Mutating a nanobody against an acyl carrier protein

The target is an acyl carrier protein from Betaproteobacteria: MDILTVIRDFLHDRLEIDPATIQPETTLAELQIDSLMLVELIFECEDKFHVTFERDTPAPKNIGELVVIVEEFIAESKKTEQT

The starting nanobody, numbered sequentially along its chain, is: QVQLVESGGGLVQAGDSLRLSCAASGRTRRIILRAWFRQAPGKEREFVAAIGRFFIVTYYADSVRGRFTISKDNAKNTVNLRMNSLKSEDTAIYYCAALLDHSNDGLYDENGYNYWGQGTQVTVSS

Predicted starting complex, target first:
Amino acid sequence: MDILTVIRDFLHDRLEIDPATIQPETTLAELQIDSLMLVELIFECEDKFHVTFERDTPAPKNIGELVVIVEEFIAESKKTEQT
Amino acid sequence: QVQLVESGGGLVQAGDSLRLSCAASGRTRRIILRAWFRQAPGKEREFVAAIGRFFIVTYYADSVRGRFTISKDNAKNTVNLRMNSLKSEDTAIYYCAALLDHSNDGLYDENGYNYWGQGTQVTVSS
Repeated sequence: MDILTVIRDFLHDRLEIDPATIQPETTLAELQIDSLMLVELIFECEDKFHVTFERDTPAPKNIGELVVIVEEFIAESKKTEQT
Repeated sequence: QVQLVESGGGLVQAGDSLRLSCAASGRTRRIILRAWFRQAPGKEREFVAAIGRFFIVTYYADSVRGRFTISKDNAKNTVNLRMNSLKSEDTAIYYCAALLDHSNDGLYDENGYNYWGQGTQVTVSS
């Protein structure tokens, strides 16, 4: 399951947002997503990808930036696991 | 299942600075937000500041914005409140709080928070 699909599913389930309207350029402000919802989404990613995220980062402005952040967190977690 | 312990309170003079700390222990992995509230004698507990998990996002009550700084130390699992330019109106018991689940009450309402510390007294003399 890719990261964008996890994000779309989460937002559909929690906020009833149509997944088709969620694109990389879609801003979090447009979707009225706050930082608390983002933290819950990060927890969903931890559960779905079976990883633990350890670091903080500036908040993303749009979905594309959020995807990049999650990709970085997963890559970092997998390096630790494989070491 | 989460324990919060405040420290750093005391008696100071107006204009002084003070640093509060909140240590968390127990099942802290799912905390989404850590906050400070305060309660002056005869008043309701009011929001002071909060800091989120994973993202560098902070929130402040208007009455403390620019004077107080919330920060965190992930290695020690602590949240700190640096209070500069203290005024007599800042006199209160300061409570640390933790939010584990999203809440309909929002982050500014004490009823939204799941766990609380015992409080630490801050007294600012004129």

Every structure and binding effect here comes from predicting and scoring a complex, and none is measured.

1. We begin with F55Q and L107V, and predicted binding is greatly reduced. In the parent sequence, Phe55 of the binder's CDR2 loop nestles among target Leu38, Val39, Ile42, Thr57, Ala59 and Pro60, while Leu107 of CDR3 meets target Leu36. The candidate cannot be placed reliably, perhaps because polar glutamine suits that greasy patch poorly.

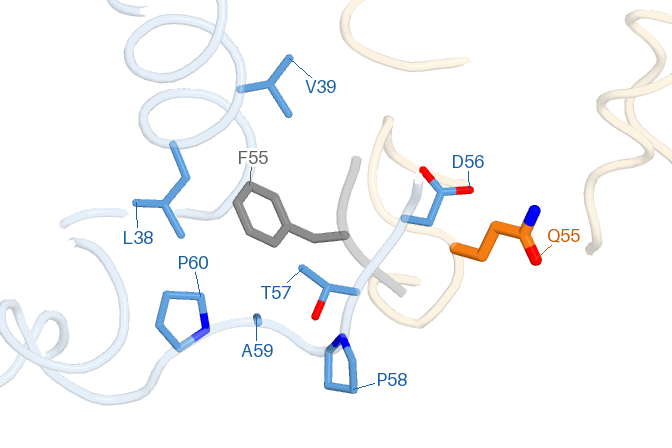
F55Q is laid onto the parent's pose, old side chain gray and new orange, with target residues including Leu38, Val39 and Pro60 in blue. The close-ups each come from a single predicted structure, whose polar contacts are dashed; a bond that most other predictions lack is treated as absent in the text.

2. With L33I, F55R and L107V, the candidate is expected to be a much weaker binder. Both original leucines rest on target Leu36, and no dependable structure emerges now. Burying arginine's charge where the binder's Phe55 sits is a likely cost.

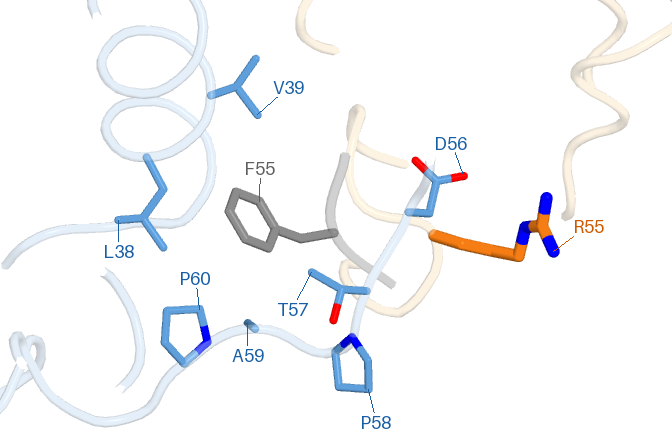
F55R is overlaid on the parent's pose beside target Leu38, Val39 and Pro60.

3. Next come F55Y, Y59L and D101A, which are far inferior by the score. Tyrosine adds a hydroxyl to the well-packed ring at 55, and leucine cannot make binder Tyr59's hydrogen bond to target Ser35. Binder Asp101 only grazes the target, so the other two are likelier causes, though the new arrangement is uncertain.

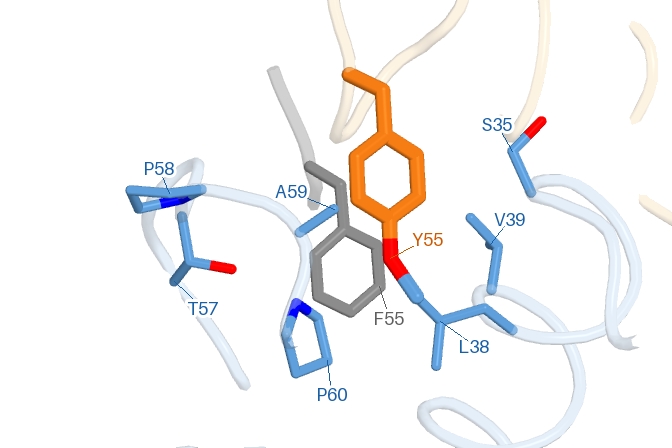
F55Y appears with target Ser35, Leu38 and Val39.

4. In CDR1, R30L, I31R and L33M sharply reduce predicted binding. The parent's Arg30 lies against target Phe43 and forms a salt bridge with target Asp47. Leucine cannot supply that charge, but without a trustworthy complex we cannot divide the blame.

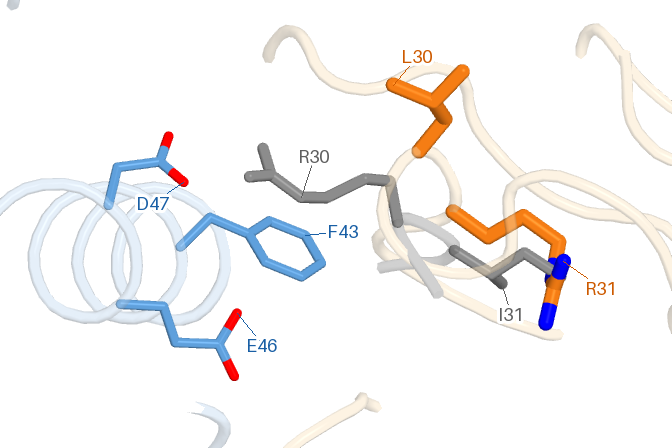
R30L and I31R are shown with target Phe43, Glu46 and Asp47.

5. The candidate with F54P, F55I and L107P is expected to be a weaker binder. The parent's Phe54 contacts target Val39, Ile42, Phe43 and Phe53, and its backbone hydrogen-bonds to target Asp56 and Thr57. Proline has neither an aromatic ring nor a backbone NH, which may explain why the modelled placement becomes unsure.

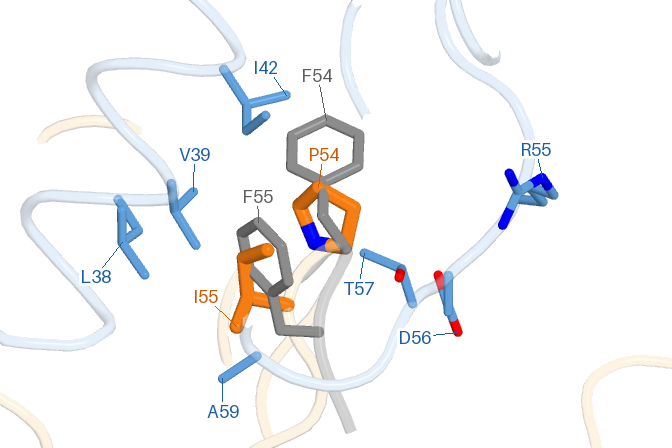
F55I and F54P appear with target Val39, Ile42 and Thr57.

6. Now take F54Y with Y59S, a pair that is inferior by the score. The binder shifts: Tyr54 touches target Phe53 and bonds to its backbone but gives up its other partners, while Ser59 reaches target Asp34 and Leu36. New contacts form elsewhere, yet apparently do not repay these losses and the broken CDR1 salt bridges to target Glu46 and Asp47.

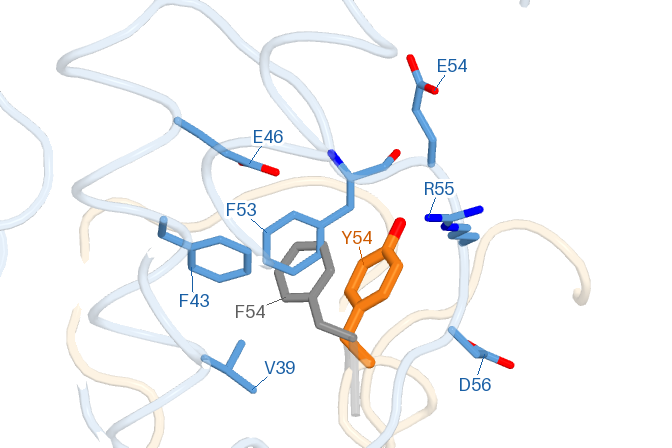
F54Y is drawn with target Phe43, Phe53 and Asp56.

7. With R29K, I32H and F54S, predicted binding is much reduced. The parent's Ile32 lies across target Leu36, Val39, Glu40 and Phe43. Making both it and binder Phe54 polar plausibly strips hydrophobic cover from this helix, and no convincing complex is found.

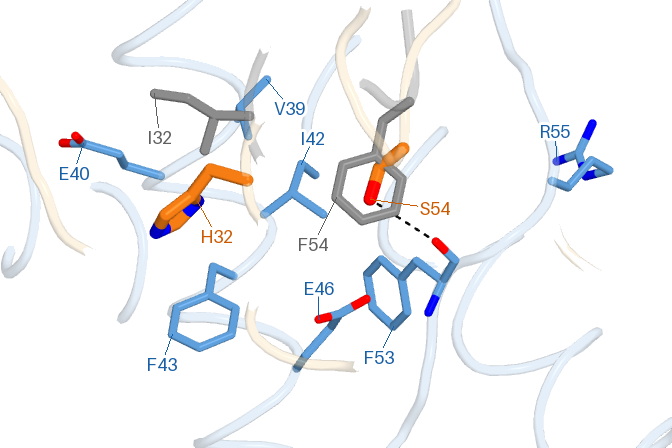
F54S and I32H are shown with target Val39, Ile42 and Phe43.

8. Combining R30Y, F54W and I56H gives a candidate far inferior by the score. Its contacts are unresolved. Tyrosine forfeits the charge that pairs with target Asp47, tryptophan may crowd the site of binder Phe54, and histidine replaces an isoleucine that leans on target Thr57 and Pro58.

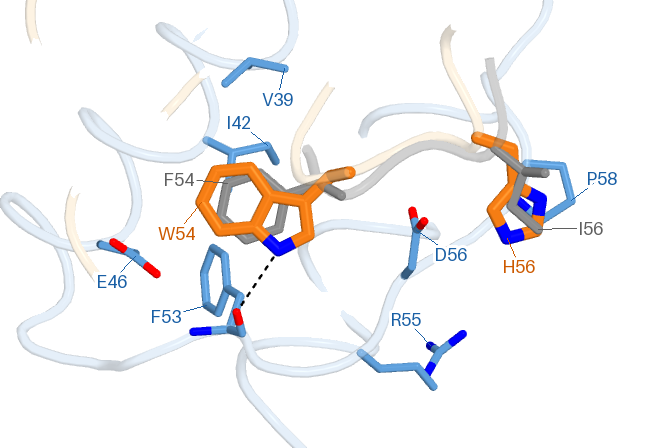
F54W and I56H appear with target Ile42, Phe53 and Pro58.

9. With I32P and I56L, predicted binding is essentially unchanged. Binder Pro32 retains only target Phe43, while Leu56 trades a backbone hydrogen bond with target Thr57 for one with Asp56. Neighboring CDR2 contacts rearrange too, perhaps balancing the losses. The parent sequence stays as it is.

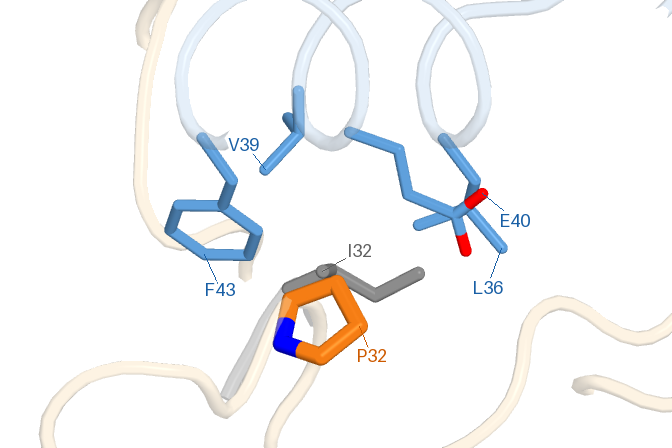
I32P is drawn with target Leu36, Val39, Glu40 and Phe43.

10. In CDR3, D101E and L107F come out about level by the score. Either acid at 101 only brushes target Glu40, and the new Phe107 has less contact with target Leu36 than leucine does. These positions seem peripheral, and neither mutation is kept.

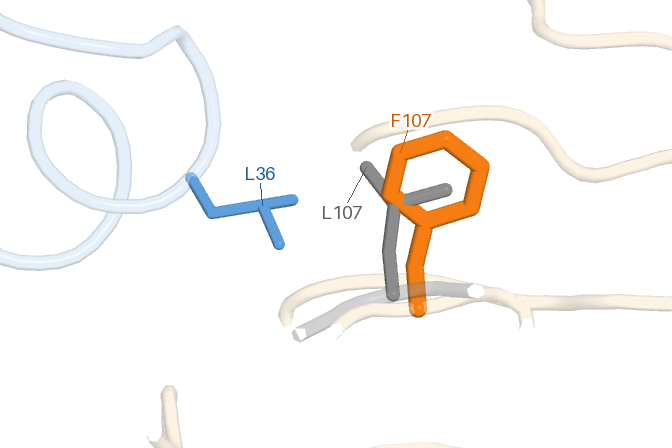
L107F is shown beside target Leu36.

11. The candidate with I32L and L107I is expected to be a stronger binder. Its Leu32 keeps target Val39, Glu40 and Phe43, but both mutated residues ease away from target Leu36, and binder His102 loses a backbone hydrogen bond. The contacts do not explain the gain. Both mutations enter the parent sequence.

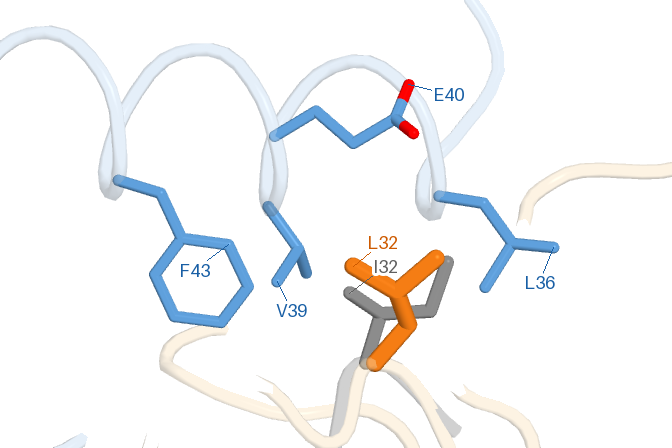
I32L appears with target Leu36, Val39, Glu40 and Phe43.

12. On this new parent, R53K, F55K and Y59N greatly reduce predicted binding. Binder Arg53 normally touches target Val39, and Tyr59 bonds to target Ser35. No reliable placement remains, and a charge in the nonpolar site of binder Phe55 is again a reasonable suspect.

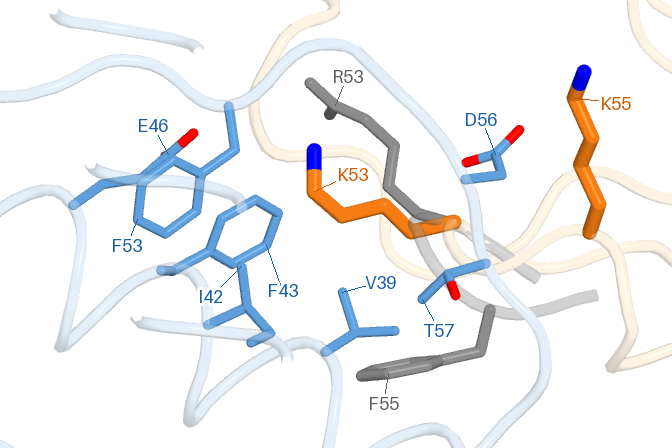
F55K and R53K are laid onto the parent's pose near target Val39, Ile42 and Phe43.

13. Next, R53W, F54L and V57W are far inferior by the score. Two bulky tryptophans replace binder residues that meet target Val39 and Ser35, and position 54 loses its ring. Poor shape matching is plausible, although the structure is too uncertain to show it.

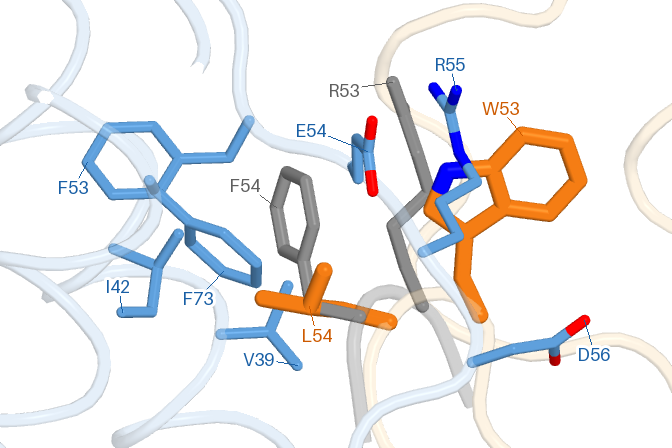
F54L and R53W are drawn with target Val39, Ile42 and Phe53.

14. With L32I, L33V and R53N, we expect a much weaker binder. This reverses the earlier mutation at 32 and shortens the side chains that reach target Leu36 and Val39. Thinner packing could be responsible, but the prediction settles on no clear complex.

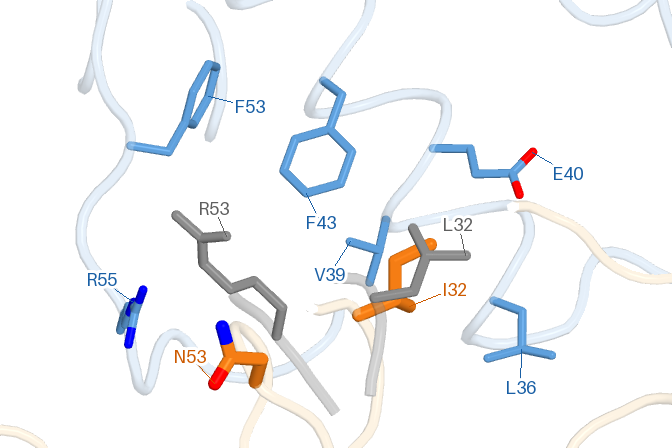
L32I and R53N are shown with target Leu36, Val39 and Phe43.

15. With R29S, G52L and V57E, predicted binding is greatly improved. Binder Gly52 has no steady contact, whereas Leu52 reaches target Ser35 and Val39, probably filling empty space. Binder Glu57 exchanges valine's contact with target Ser35 for packing against Ala59 and a hydrogen bond to its backbone. Binder Ser29 gives up the salt bridge to target Glu46, which thus looks dispensable here. No one mutation can claim the credit, and all three join the parent sequence.

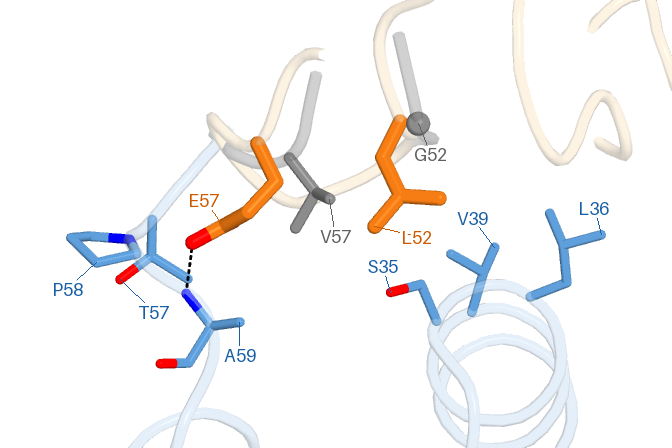
V57E and G52L appear with target Ser35, Val39 and Ala59.

16. Adding F54M and F55H makes the candidate far inferior by the score. Binder Met54 touches target Ile42, Thr57 and Phe73 but loses the backbone hydrogen bonds, and His55 contacts only target Asp56. A flexible chain and a polar ring seem unable to fill the surface that the phenylalanines cover.

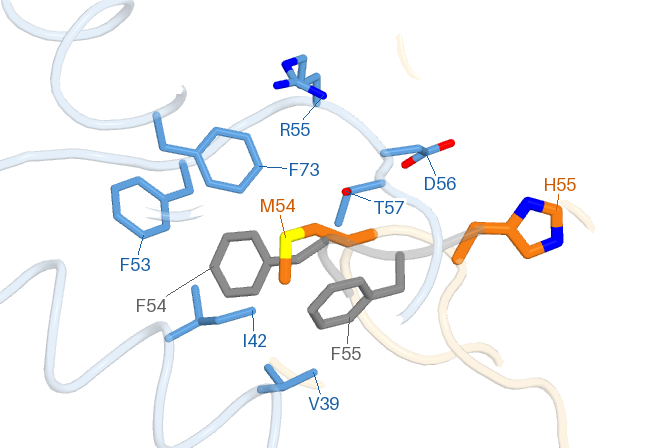
F54M and F55H are drawn with target Ile42, Asp56 and Phe73.

17. For L33V, L52N and R53K, predicted binding is sharply reduced. Binder Val33 and Lys53 keep their partners, while Asn52 hydrogen-bonds to target Ser35 and leaves Val39. Binder Glu57 also loses its bond to target Ala59. The new polar contacts appear to be a poor exchange.

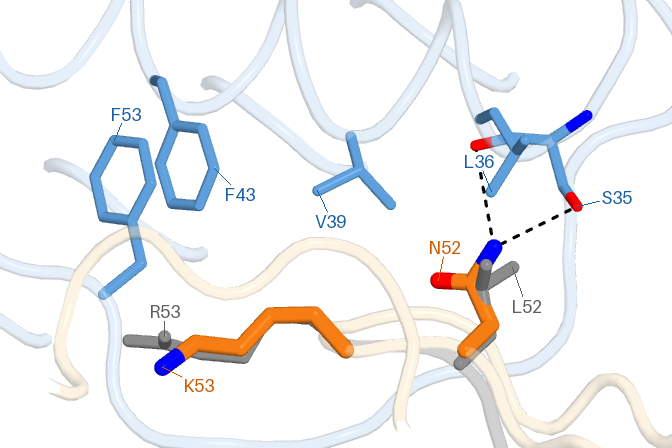
R53K and L52N are shown with target Ser35, Val39 and Phe43.

18. The candidate carrying L32Y and L52R is expected to be a far weaker binder. Both parent leucines press against the target helix around Val39. Larger, more polar replacements may not fit there, and the candidate cannot be positioned with confidence.

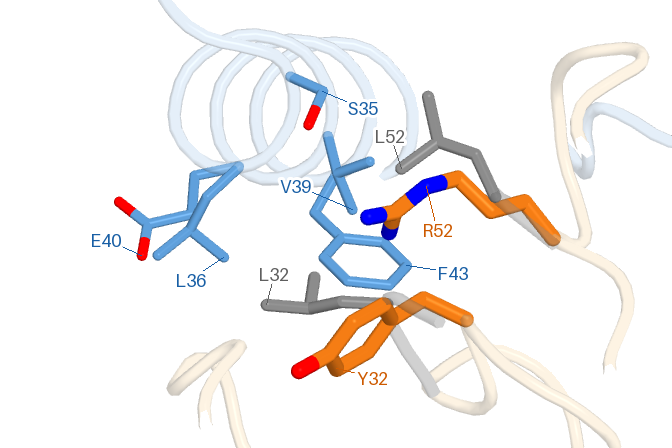
L32Y and L52R appear with target Ser35, Val39 and Phe43.

19. Together, L52E and Y59G are far inferior by the score. Binder Glu52 bonds to target Ser35 and touches Leu36 but abandons Val39, while Gly59 makes no lasting contact. As with asparagine at 52, lost hydrophobic packing may matter, though removing the tyrosine could matter as much.

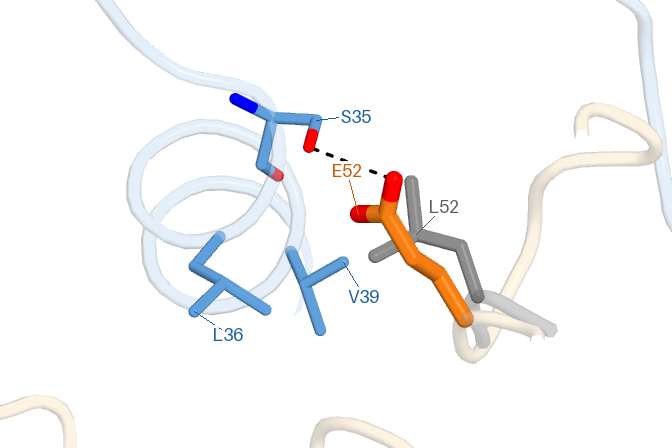
L52E is drawn with target Ser35, Leu36 and Val39.

The best design overall is candidate 15, which carries R29S, I32L, G52L, V57E and L107I and is expected to be a much stronger binder than the start: QVQLVESGGGLVQAGDSLRLSCAASGRTSRILLRAWFRQAPGKEREFVAAILRFFIETYYADSVRGRFTISKDNAKNTVNLRMNSLKSEDTAIYYCAALLDHSNDGIYDENGYNYWGQGTQVTVSS

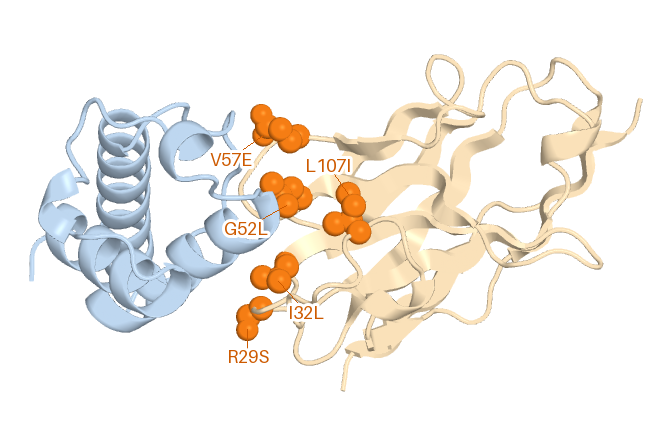
The final complex shows the target in pale blue and the binder in pale orange, with side chains that differ from the start as orange spheres.

So what does this target want? The predictions favor hydrophobic cover for its helix from Ser35 to Phe43 and the nearby loop. Binder Phe54 and Phe55 form the center, supported by leucines at 32, 33 and 52, Ile56, and the long side chain of Arg53.

Around that center they favor matched polar partners: binder Arg30 with target Asp47, binder Lys72 and Asn74 with target Asp56, binder Tyr59 with target Ser35, and binder His102 with target Asp34 and Glu40. The target loop also offers its backbone, at Thr57 to the binder's CDR2 backbone and at Ala59 to the binder's Glu57. Binder positions 29, 101 and 107 appear more forgiving.

Since mutations always come in groups here, these preferences are inferences. Still, the predictions argue against replacing either central phenylalanine, even with another aromatic residue, against removing Arg30 or Tyr59, and against a polar or charged side chain at binder position 52, even one that gains a hydrogen bond.